Researcher: The target is a sulfurtransferase, and the binder is an antibody Fv with a heavy chain (HC) and a light chain (LC).

Target: MAIEANGKTFETDEEGYLVNLSEWEPAVAEVMAKEDDLELTDEHWDIINFLREYYEEYQIAPAVRVLTKAVGKKLGKEKGNSKYLYALFPYGPGKQACRFAGLPKPTGCI

Starting design: VH: EVQLLESGGGLVQPGGSLRLSCAASGFTFSSYDMAWVRQAPGKGLEWVSLLWDDGSLAYYADSVKGRFTISRDNSKNTLFLQMNRLRVEDTAVYFCVRIHDASLYVIDLWGRGTLVTVSS VL: DIQMTQSPSTLSASVGDRVTMTCRASQTIHKFLAWYQQKPGKAPKLLIYQASTLQSGIPSRFSGSGSGTEFTLTISSLQPDDVATYYCQQDFDSSTFGLGTKVEIK

What is the site like?

Modeller: It is largely helical and rich in positive charge, with target R65, K69, K73 and K77 facing the HC, and S82, K83 and Y86 facing the LC. Numbering runs sequentially along each chain, not by an antibody scheme. All structures and outcomes here are computed, with no experimental confirmation. Each variant is compared with the reference, the best design so far.

Researcher: What do LC D91I and F92L do together in CDR-L3?

Modeller: The variant comes out behind in the prediction. LC D91 only grazes target S82, while LC F92 forms backbone hydrogen bonds with target S82 and K83 and rests against both and Y86. The variant has no reliable placement, and the effect of removing the charge cannot be separated from that of removing the ring.

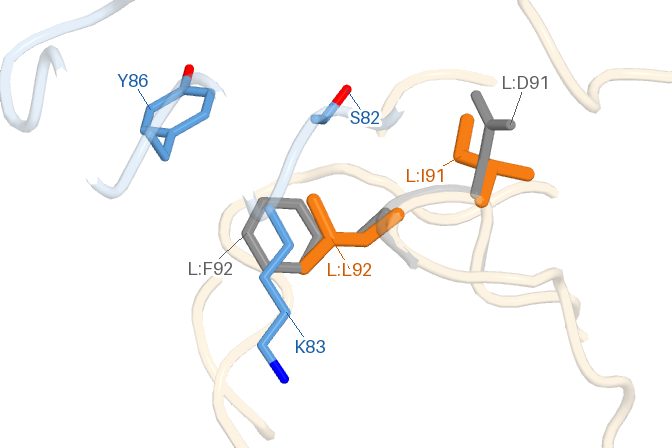
LC D91I and F92L are overlaid on the earlier pose near target S82, K83 and Y86, with old side chains gray, new ones orange and target residues blue. Here and below, any dashes link polar atoms that lie close in one sampled model; the text counts only contacts that most of the models share.

Researcher: What about HC D33Y in CDR-H1 with LC D93Q in CDR-L3?

Modeller: The calculation strongly disfavors them. HC D33 forms salt bridges with target R65 and K69, and LC D93 with target K83. Neutral replacements cannot make those charge pairs, a plausible cost, but the new pose is uncertain and neither substitution can be blamed alone.

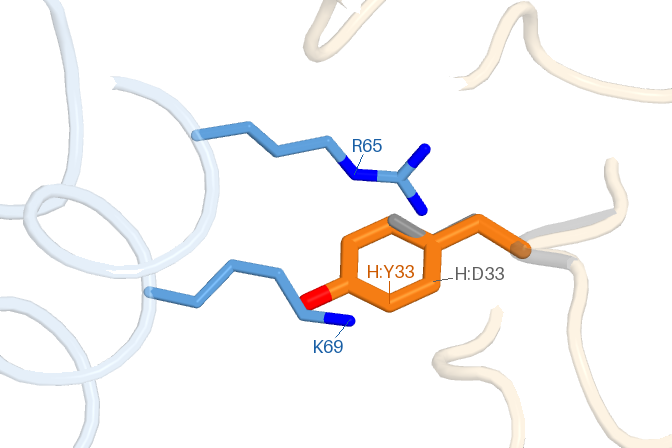
HC D33Y is overlaid on the earlier pose beside target R65 and K69.

Researcher: And LC F92Q alone?

Modeller: The modelled interaction gets weaker. Flexible, polar glutamine replaces the ring lying against target S82, K83 and Y86. No dependable pose emerges, so lost packing is only an inference.

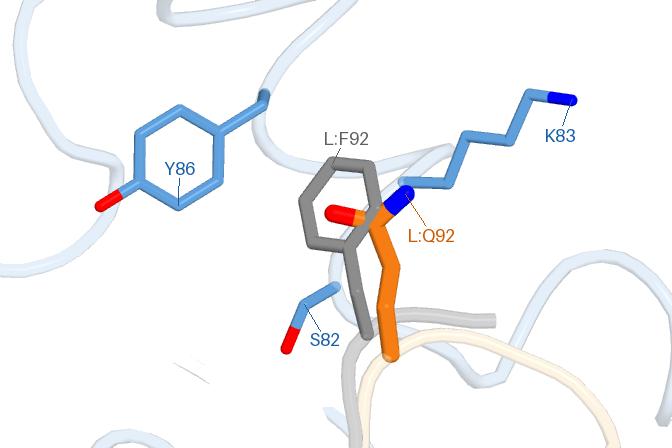
LC F92Q is overlaid on the earlier pose beside target S82, K83 and Y86.

Researcher: How does HC D54Y in CDR-H2 fare?

Modeller: It falls behind in the prediction. The aspartate forms a salt bridge with target K73. Tyrosine's contacts are unresolved, but giving up a negative charge beside lysine is a likely reason.

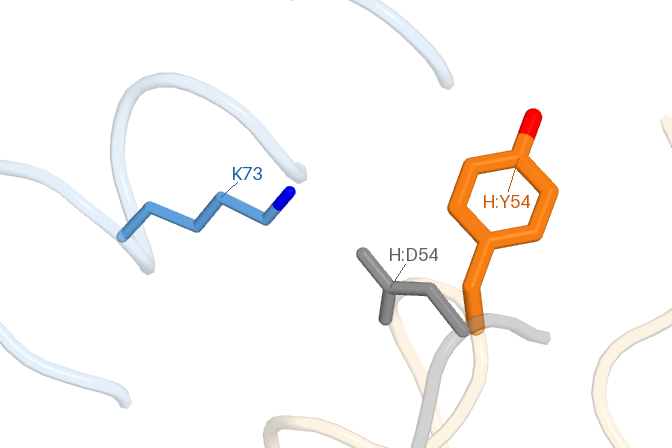
HC D54Y is overlaid on the earlier pose next to target K73.

Researcher: Suppose HC D33I is combined with LC F32Y in CDR-L1?

Modeller: The modelled interaction becomes much weaker, with no trustworthy pose. Isoleucine cannot keep the salt bridges to target R65 and K69, and tyrosine adds a hydroxyl to a ring that sits against target S82 and Y86. Both variants lacking HC D33 drop sharply, which suggests that the acid matters, though each carries another substitution.

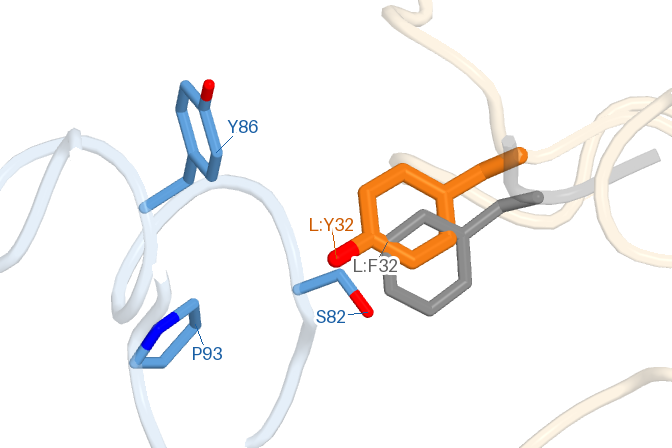
LC F32Y is shown with target S82, Y86 and P93.

Researcher: What happens with HC D53W in CDR-H2?

Modeller: It is disfavored by the calculation. HC D53 pairs with the charge of target K69. Tryptophan is neutral and much larger, so lost attraction or crowding could be responsible, but its placement is too uncertain to tell.

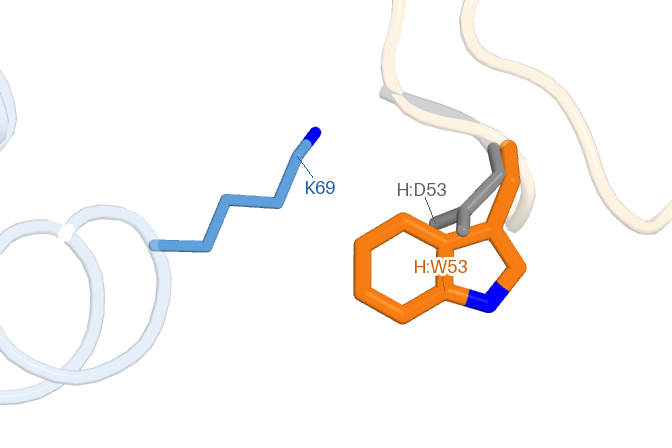
HC D53W appears beside target K69.

Researcher: And HC L104Y in CDR-H3?

Modeller: The prediction puts it behind the reference. Leucine nestles against target T68 and N81. A longer, rigid ring may fit that space poorly, although there is no reliable pose to confirm it.

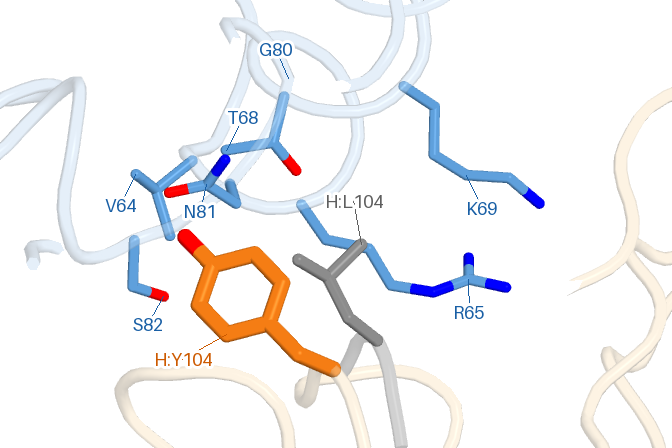
HC L104Y is shown among target residues including R65, T68, K69 and N81.

Researcher: What does HC W52E do in CDR-H2?

Modeller: It comes out about level in the prediction, so the starting design remains the reference. Tryptophan lies across target K69, G72 and K73. With glutamate the antibody adopts a different pose, in which this residue only brushes target R65 and T68. The tie therefore does not show that the two side chains do the same job.

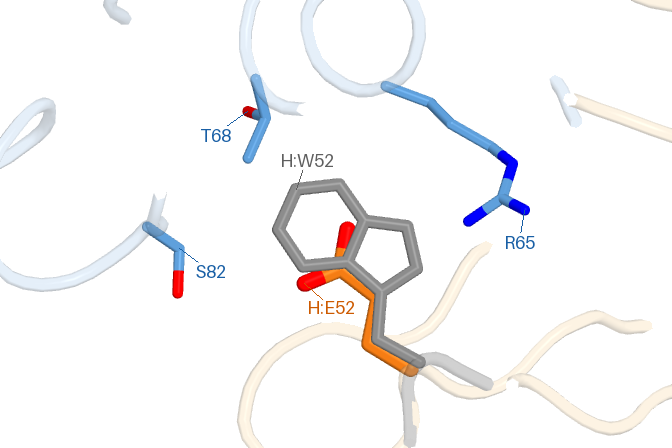
HC W52E is shown near target R65, T68 and S82, with the old binder overlaid on the new pose.

Researcher: How about LC K31Q in CDR-L1?

Modeller: This variant comes out ahead in the prediction and becomes the reference. The lysine has no persistent target contact, and glutamine only skims target Y86 and I110, so contacts explain little. Removing a positive charge near a positively charged site may ease repulsion.

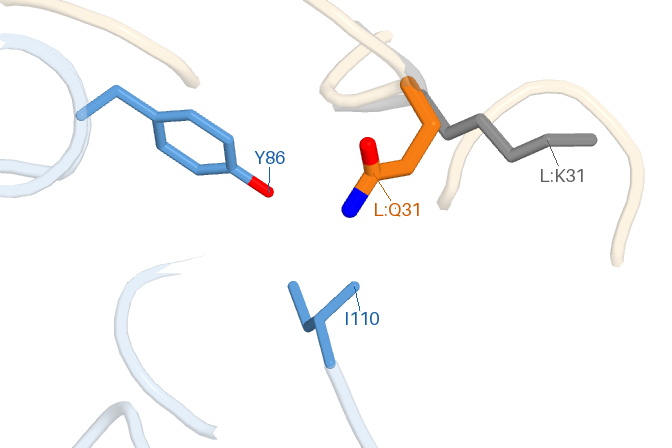
LC K31Q appears with target Y86 and I110.

Researcher: With LC Q31 carried forward, what does HC W52Y do?

Modeller: The calculation favors it, and it joins the reference. Tyrosine keeps tryptophan's packing against target K69 and K73, while HC L57 takes over the contact with target G72. An aromatic face suits the hydrocarbon stems of lysines, and the smaller ring may let the loop settle more comfortably against the helix.

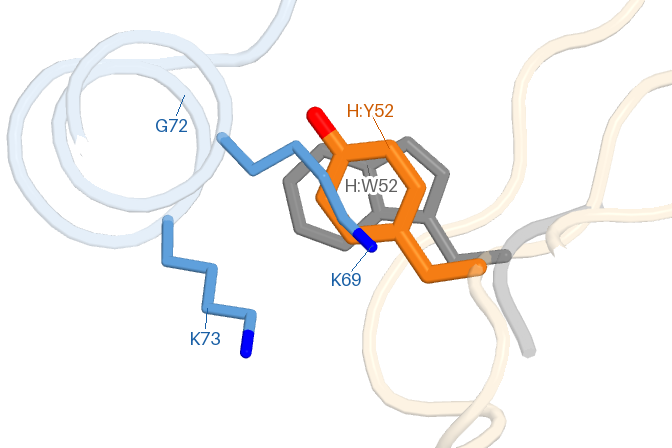
HC W52Y is shown against target K69, G72 and K73.

Researcher: What follows from LC D93R?

Modeller: The modelled interaction gets far weaker. In this reference, the aspartate rests against target K83. Arginine cannot be placed with confidence, but reversing the charge beside a lysine probably introduces repulsion.

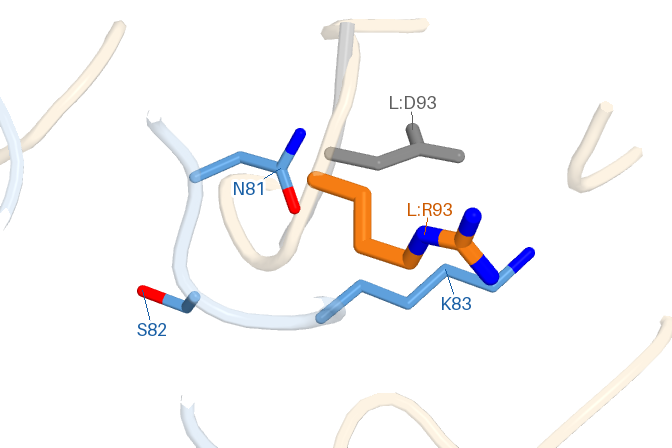
LC D93R is overlaid on the earlier pose near target N81, S82 and K83.

Researcher: And LC F92N?

Modeller: It lands far behind in the prediction, without a dependable pose. Asparagine could in principle keep the backbone hydrogen bonds to target S82 and K83, but a small polar amide seems a poor replacement for the ring's packing there and against target Y86.

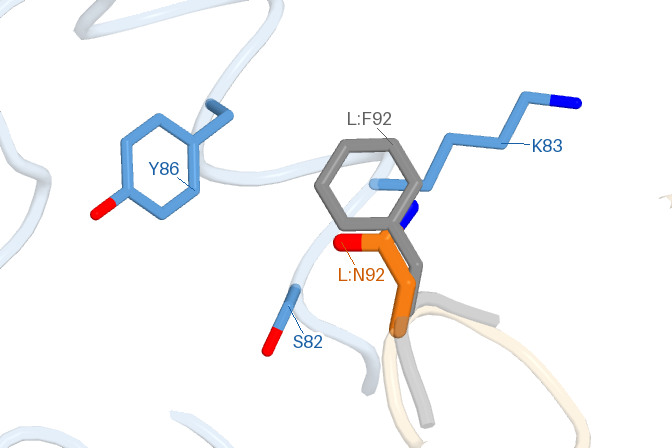
LC F92N is shown with target S82, K83 and Y86.

Researcher: How does LC D93L compare with the reference?

Modeller: It is heavily disfavored by the calculation. Leucine still lies against target K83 and also reaches target N81, so added contact does not guarantee a gain. Together with the arginine result, and the earlier pair containing glutamine, this suggests that the position needs its negative charge.

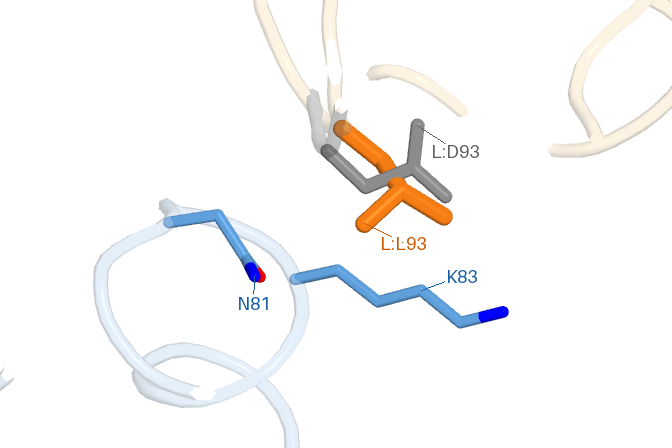
LC D93L appears beside target N81 and K83.

Researcher: What about LC F32L together with LC D91E?

Modeller: The modelled interaction gets stronger, and both enter the reference. LC F32 presses against target S82 and Y86, whereas leucine only grazes them. LC E91, like the aspartate, hardly reaches target S82. HC L104 also loses its packing against target N81, and LC Q27 its hydrogen bond to target K83. These contacts do not explain the gain, and neither substitution can take the credit alone.

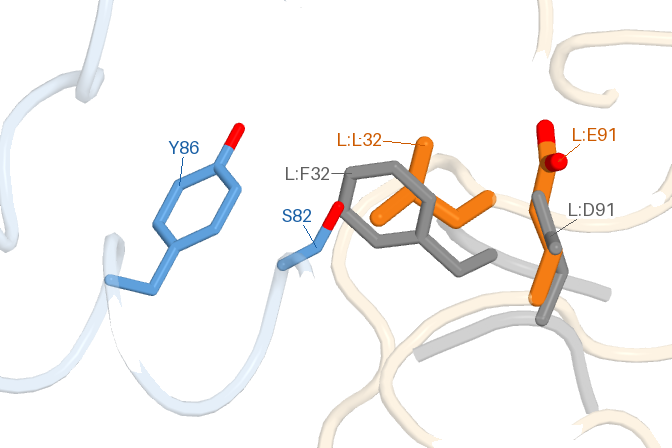
LC F32L and D91E are shown with target S82 and Y86.

Researcher: And LC F92L on that background?

Modeller: It comes out far behind in the prediction. Leucine keeps the backbone hydrogen bonds and packing with target S82 and K83 but loses target Y86. LC L32 now leans on that tyrosine, apparently without compensating. As the glutamine and asparagine variants also suggest, the phenylalanine ring's contact with target Y86 seems hard to replace.

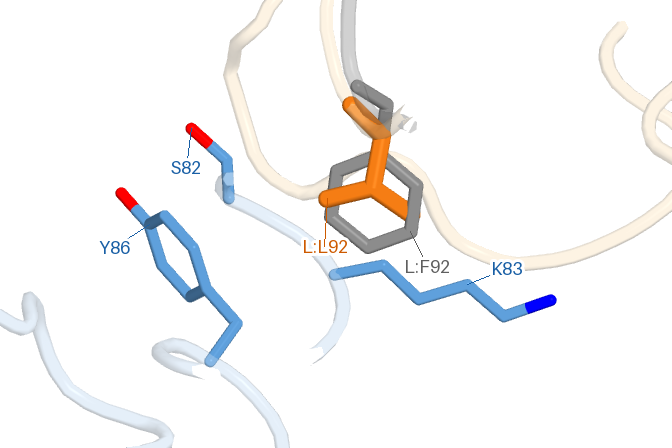
LC F92L appears with target S82, K83 and Y86.

Researcher: Which design is best overall?

Modeller: The one carrying HC W52Y and LC K31Q, F32L and D91E. It comes out far ahead of the start in the prediction, and its interface is modelled with confidence.

Final design: VH: EVQLLESGGGLVQPGGSLRLSCAASGFTFSSYDMAWVRQAPGKGLEWVSLLYDDGSLAYYADSVKGRFTISRDNSKNTLFLQMNRLRVEDTAVYFCVRIHDASLYVIDLWGRGTLVTVSS VL: DIQMTQSPSTLSASVGDRVTMTCRASQTIHQLLAWYQQKPGKAPKLLIYQASTLQSGIPSRFSGSGSGTEFTLTISSLQPDDVATYYCQQEFDSSTFGLGTKVEIK

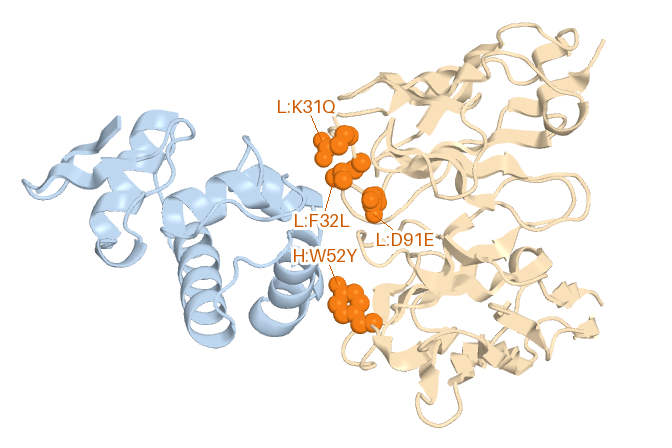
The whole final complex shows the target in pale blue and the binder in pale orange, with side chains that differ from the start as orange spheres.

Researcher: What does this target want from a binder?

Modeller: The predictions favor acids facing its basic residues: HC D33 with target R65 and K69, HC D53 with target K69, HC D54 with target K73, and LC D93 with target K83. The case for HC D33 rests on its contacts and on paired substitutions.

They also favor aromatic rings in particular places, with phenylalanine at LC 92 against target Y86 and tyrosine at HC 52 across target K69 and K73. Leucine is preferred to tyrosine at HC 104, beside target T68. At the margin, neutral glutamine is preferred to lysine at LC 31, and LC L32 and E91 are favored as a pair.

Other contacts go untested by substitution: HC L57, A58 and Y59 gather around target K77, the backbones of HC D101 and S103 hydrogen-bond to target R65, and LC H30 rests on target Y86.

The calculations argue against trading the salt-bridging acids for bulky neutral residues, placing a positive charge beside target K83, or replacing the LC F92 ring with an amide or leucine.